# Designing a minibinder against UPF0728 protein v1g117062

Our target was UPF0728 protein v1g117062 from Nematostella vectensis.

Target sequence: MVKHKVTVMFGPYVSCGILQYKTARLEGLQELLLSDGHSVEFEKTEDRDDVELVVHGEIVFRCKIQDLQYGGDGKLDPTCHRALEAVQKAY

Starting binder: DKEKEFYLEILREEANYLIDLLVSKFGQNSIITRSKIKYFNDKFHEFVNSKEPKKEFKKIMKLIKFYMKILYLIILLQ

In silico complex, binder last:
């Protein structure tokens, strides 16, 4: 199985009227990717709401941060599983 | 299966709204925010394994609504 260096690019999003960079919704995604053997790094962008997974300079998956569930393991989050599948299929 | 998925989607959206408020008010690393993230994650794992999904859905929805009410009271007192 090919292990990748995954850059998770994320923008700020509005929560309760405040636009901020928040990473709690990314934790399940991070844990699921790490458990599959990939390395994960985060990079802030100006693209509000966006989450993009980059492998070897190519965007392999894109979603809105609101699509990601709170919860530290990502196992119940279908968006996290779609993201993992996209990373596994990269190349 | 479809009934559980439908209920789980509703529960997730409602719990996410509550946790968004906690993150905004108390920060994502606060004890209250971390505890509720874990609490509802555990509840959703229990829900997926439930033999009575409609009953469990109603219980979890009541818990979410209860915590929302408490949180609004806390916000009003500040």
């Amino acid at each position: 199985m090919v292990k990748h260096k995954v850059t998770v690019m994320f923008g700020p999003y509005v929560s309760c009227g405040i636009l901020q960079y928040k990473t709690a919704r990314l934790e399940g995604l991070q844990e699921l990717l790490l458990s599959d053997g990939h390395s994960v790094e985060f990079e802030k962008t100006e693209d509000r709401d966006d989450v993009e997974l980059v492998v070897h300079g190519e965007i392999v998956f894109r979603c809105k941060i609101q699509d990601l569930q709170y919860g530290g393991d990502g196992k119940l989050d279908p968006t996290c599983h779609r993201a993992l599948e996209a990373v596994q299929k990269a190349y | 299966d479809k009934e559980k998925e439908f209920y789980l989607e509703i529960l997730r959206e409602e719990a996410n709204y509550l946790i968004d408020l906690l993150v905004s008010k108390f920060g994502q690393n606060s004890i209250i925010t971390r505890s509720k993230i874990k609490y509802f994650n555990d509840k959703f794992h229990e829900f997926v394994n439930s033999k009575e999904p409609k009953k469990e859905f109603k219980k979890i929805m009541k818990l979410i609504k209860f915590y929302m009410k408490i949180l609004y009271l806390i916000i009003l007192l500040q």

Every structure and every change in binding here was predicted by computer, and none was measured at the bench.

## D20I + H45I

For this mutant, we'd expect much weaker binding than for the starting design. Binder Asp20, on the first helix, had formed a salt bridge with target Arg25 and hydrogen bonds with Ser15 and Tyr70. Binder His45, on the second, had hydrogen-bonded to target Asp73 and rested against Leu76. The mutant could not be placed reliably, perhaps because isoleucine's side chain offers neither charge nor hydrogen bonds.

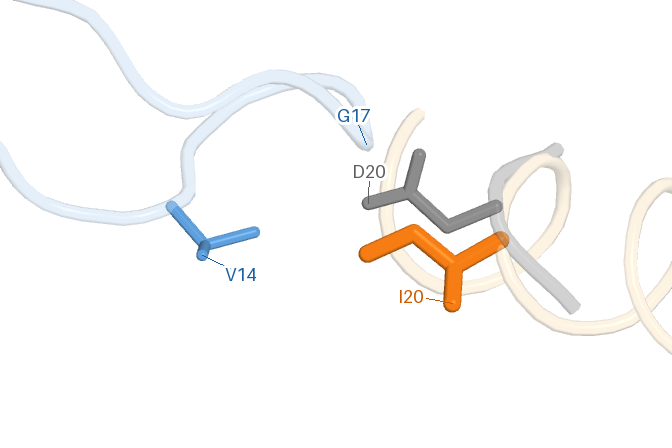
D20I near target Val14 and Gly17, with the old binder laid onto the new pose, the old side chain gray, the new one orange and target residues blue. Throughout, dashed lines are the polar contacts of just the one model drawn; some don't hold up in repeat predictions, and the text doesn't count them.

## D20W + I37V

Within the binder, D20W + I37V decreased the predicted affinity. Binder Asp20 and Ile37 had both leaned on target Tyr70, one from each helix. Tryptophan replaced a charge with bulk, while valine shortened a hydrophobic side chain. Either could have hurt, but the modelled complex was too uncertain to say.

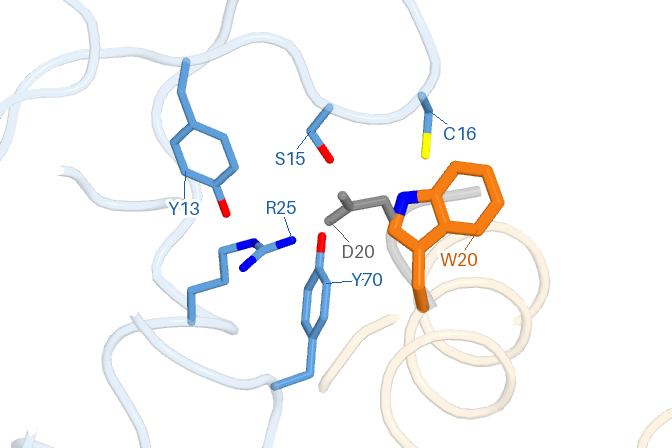
D20W with target Ser15, Arg25 and Tyr70.

## R12E + N16V + Q28Y

This mutant probably bound far less strongly, going by the prediction. Binder Arg12 had hydrogen-bonded to the backbone of target Leu76, binder Asn16 to target Gln69, and binder Gln28, in the loop, to target Thr23 and Ala24. With all three altered, no dependable binding arrangement emerged, and we could not apportion the blame.

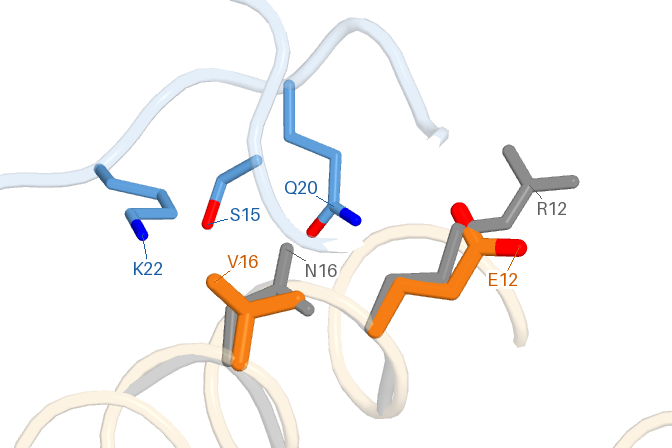
N16V and R12E near target Ser15, Gln20 and Lys22, with the old binder laid onto the new pose.

## I19Y + H45Y

Think of I19Y + H45Y as a downgrade to predicted binding. Binder Ile19 had touched target Tyr70, and binder His45 had met target Asp73 and Leu76. The larger tyrosines may have fitted poorly, though the mutant's position was too doubtful to show it. The starting binder remained the best design so far.

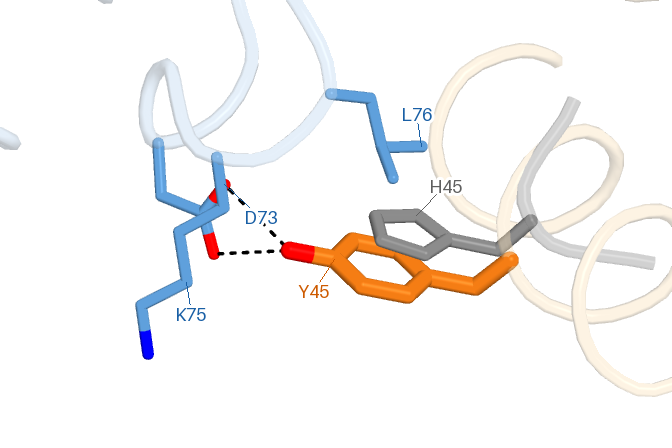
H45Y with target Asp73, Lys75 and Leu76.

## R12Q + Q28E

According to the prediction, this mutant bound better than the starting design. Binder Gln12 preserved arginine's contacts with target Gln69 and the Leu76 backbone. Binder Glu28 kept the hydrogen bonds to target Thr23 and Ala24 and now also lay against Lys22. A negative charge beside that lysine plausibly helped, although the substitutions were never tested separately. Both were carried forward.

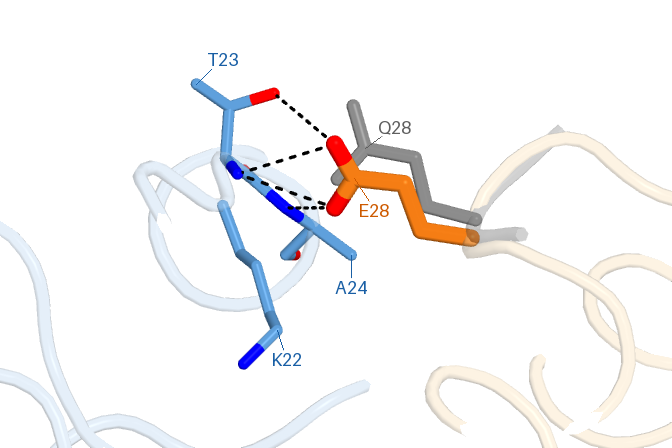
Q28E with target Lys22, Thr23 and Ala24.

## L8V + Q12N

For L8V + Q12N, we'd expect binding far weaker than that of the best design so far. Binder Leu8, on the first helix, had made no lasting target contact, whereas Gln12 had reached target Gln69 and Leu76. Asparagine may have been too short, and both new residues favor helices less than their predecessors. Without a trustworthy placement, those remained guesses.

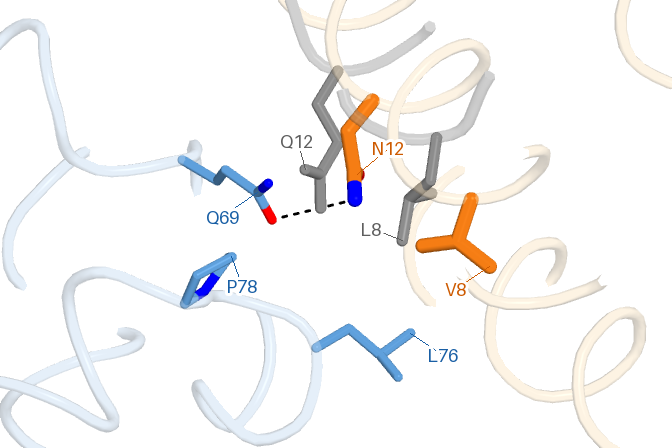
Q12N and L8V with target Gln69, Leu76 and Pro78.

## I37L + N41R

Within the binder's second helix, these substitutions left predicted affinity about where it was. Leu37 touched target Tyr70 as isoleucine had. Binder Arg41 lay against target Gly71 and Asp73 but lacked asparagine's hydrogen bond to Asp73, and no salt bridge appeared. Elsewhere, binder Val23 and Glu28 lost their packing against target Lys22. The pair was not kept.

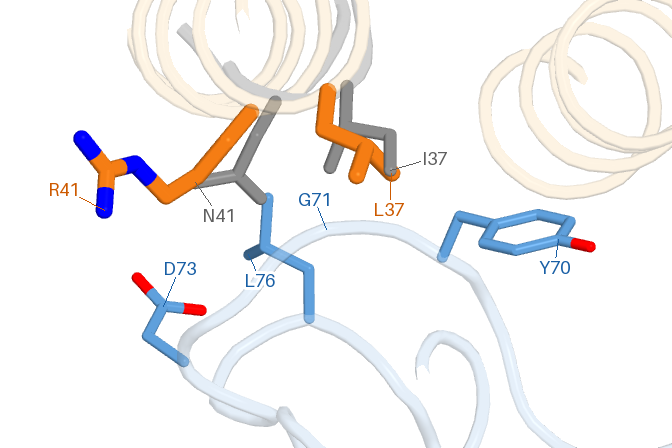
N41R and I37L with target Tyr70, Gly71 and Asp73.

## E28D

The E28D mutant probably bound less strongly, as modelled. Binder Asp28 retained the charge, the contact with target Lys22 and the hydrogen bonds to Thr23 and Ala24, but no longer nestled against Ala24. Farther away, binder Val48 left target Leu76, while binder Ser24 and Asn41 gained hydrogen bonds. The contacts gave a mixed picture, but this lone substitution suggested that glutamate's extra reach suited the loop.

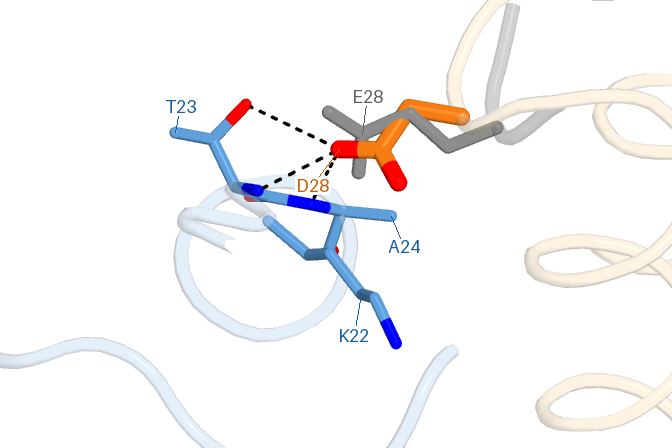
E28D with target Lys22, Thr23 and Ala24.

## D20L + E28Y

Think of this pair as a large downgrade to computed binding. It removed two binder acids that had faced positive charges: Asp20, paired with target Arg25, and Glu28, beside target Lys22. Losing that complementarity was a reasonable explanation, though no convincing complex was available to check it.

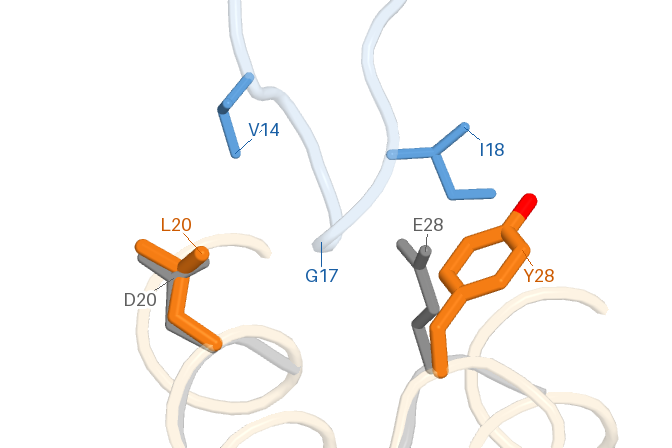
D20L and E28Y near target Val14, Gly17 and Ile18, with the old binder laid onto the new pose.

## Q12L + E13D + L21F

According to the prediction, this first-helix mutant bound worse than the best design so far. Binder Leu12 still touched target Gln69 but lost the hydrogen bond to Leu76. Binder Asp13 gave up a marginal contact with target Gln69, and binder Phe21 only grazed target Cys16, where leucine had packed. Binder Val23 and Glu28 also lost contacts, so several small losses may have added up.

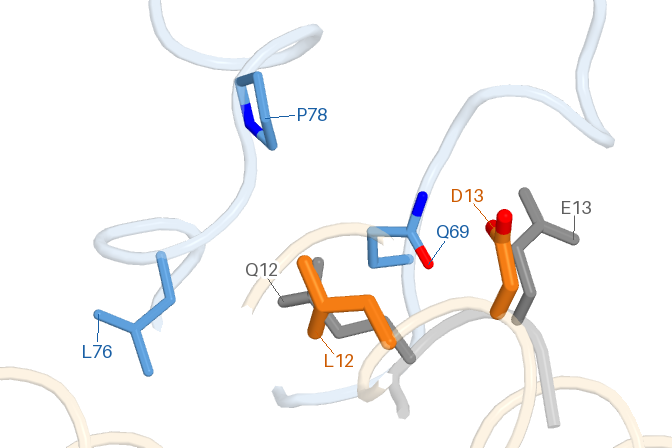
Q12L and E13D with target Gln69, Leu76 and Pro78.

## V23I + N41H

Here we'd expect binding on par with the best design so far. Binder Ile23, on the first helix, met target Lys22 and Tyr70 just as valine had, and binder His41 preserved the hydrogen bond to target Asp73. Each seemed an adequate stand-in, even though packing was lost between binder Asp20 and target Tyr70, and between binder Glu28 and target Ala24. Neither was retained.

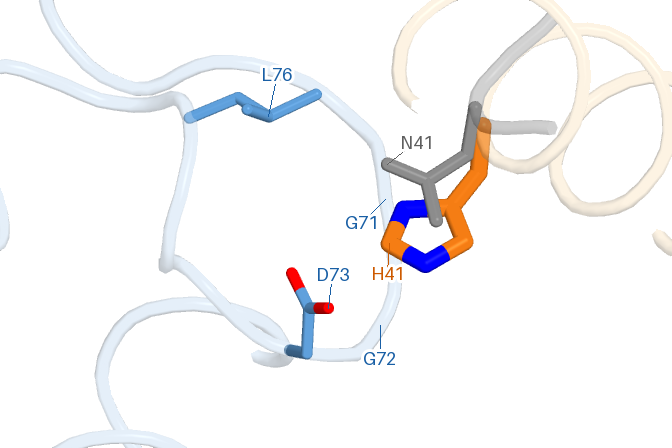
N41H with target Gly71, Gly72 and Asp73.

## S24P + N41H

Within the binder, S24P + N41H did not appreciably alter predicted affinity. Pro24 kept serine's contact with target Cys16 and added Ile18. Binder His41 touched target Asp73 without a hydrogen bond, and binder Val48 slipped off target Leu76. Proline often disrupts helices, but was perhaps tolerated because it sat near this helix's end. The best design so far stayed unchanged.

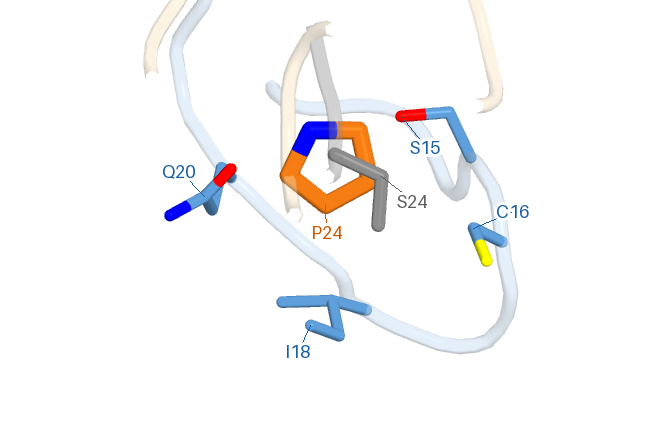
S24P with target Ser15, Cys16 and Ile18.

## I19F

The I19F mutant probably bound more strongly, judging by the prediction. Binder Phe19 packed against target Tyr70, as isoleucine had, but offered an aromatic ring to an aromatic partner. Meanwhile, binder Asn41 traded target Gly71 and Asp73 for Gly72 and a hydrogen bond to the Tyr70 backbone, and binder Leu21 left target Cys16.

Better ring packing may explain the gain. Tyrosine here had appeared in a losing mutant, but its hydroxyl or the accompanying H45Y could have been responsible. I19F was carried forward.

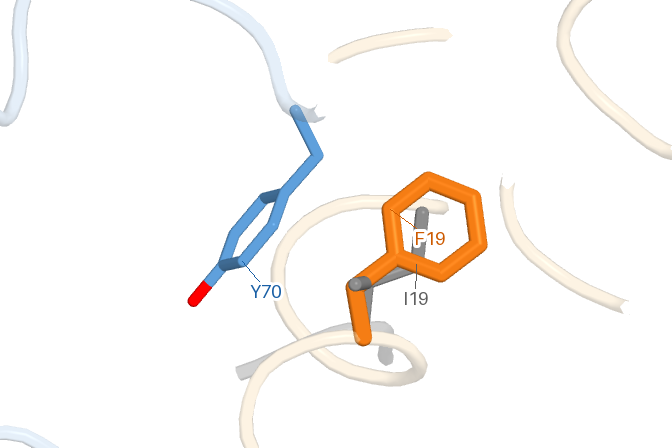
I19F with target Tyr70.

## L18F + E28Q + N41D

Think of this mutant as a steep step down in predicted binding. Binder Asp41 lost asparagine's hydrogen bond to the target Tyr70 backbone and put a negative charge near target Asp73, a likely source of repulsion. Binder Gln28 kept the loop's hydrogen bonds but lost target Lys22. Binder position 18 had no steady target contact before or after. New contacts from binder Asn16 and Leu21 evidently did not compensate.

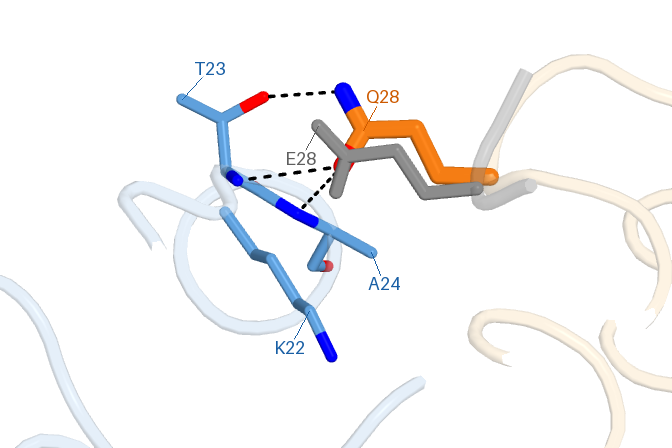
E28Q with target Lys22, Thr23 and Ala24.

## E14Q + S24N + K25Y

According to the prediction, this mutant bound better than the best design so far. Binder Asn24 retained serine's contact with target Cys16 and added packing and a hydrogen bond with Ser15. That was the most visible explanation, since binder positions 14 and 25, also on the first helix, had no persistent target contact before or after. They could still have contributed indirectly, and all three substitutions were kept.

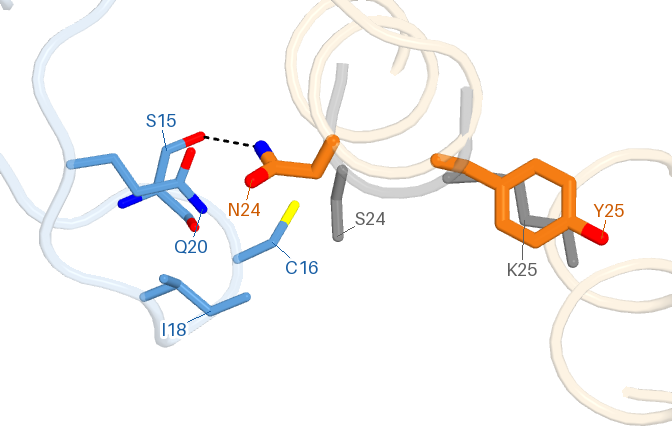
S24N and K25Y with target Ser15, Cys16 and Ile18.

## R12Q + E14Q + I19F + S24N + K25Y + Q28E

The best design overall combined these substitutions. Its predicted binding was far better than the starting binder's, although the modelled interface carried only moderate confidence.

Final binder: DKEKEFYLEILQEQANYLFDLLVNYFGENSIITRSKIKYFNDKFHEFVNSKEPKKEFKKIMKLIKFYMKILYLIILLQ

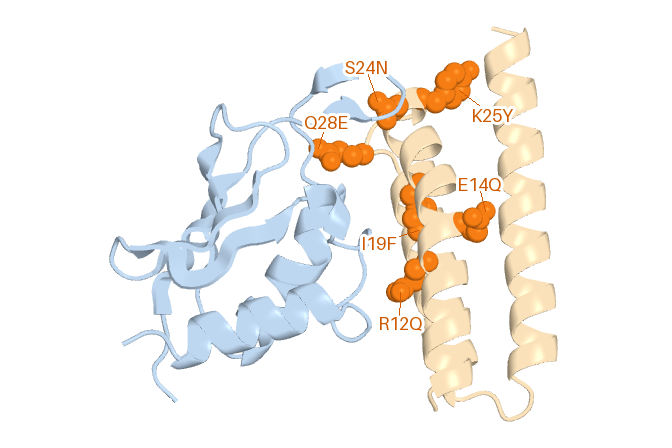
The final complex, with the target pale blue, the binder pale orange and side chains that differ from the start as orange spheres.

So what did this target want? The predictions favored surrounding target Tyr70 with phenylalanine at binder position 19, aliphatic side chains at 23 and 37, and a hydrogen-bonding Asp20. Every mutant replacing Asp20 fared worse, though each carried another substitution too.

Around that center, they favored polar side chains: binder Gln12 and Asn16 at target Gln69, binder Asn24 at target Ser15, and binder His45 at target Asp73 and Leu76. Binder Asn41 bonded to the target backbone, with histidine or arginine tolerated there in earlier combinations. Opposite charges completed the interface, with binder Glu28 beside target Lys22 while holding the Thr23 and Ala24 backbone, and binder Arg34, never varied, paired with target Glu27.

As for what to avoid in the binder, the predictions argued most directly against shortening Glu28 to aspartate. On the less certain evidence of combined substitutions, they also disfavored a hydrophobic residue at 20, asparagine or leucine at 12, replacing His45, and an acid at 41 facing target Asp73.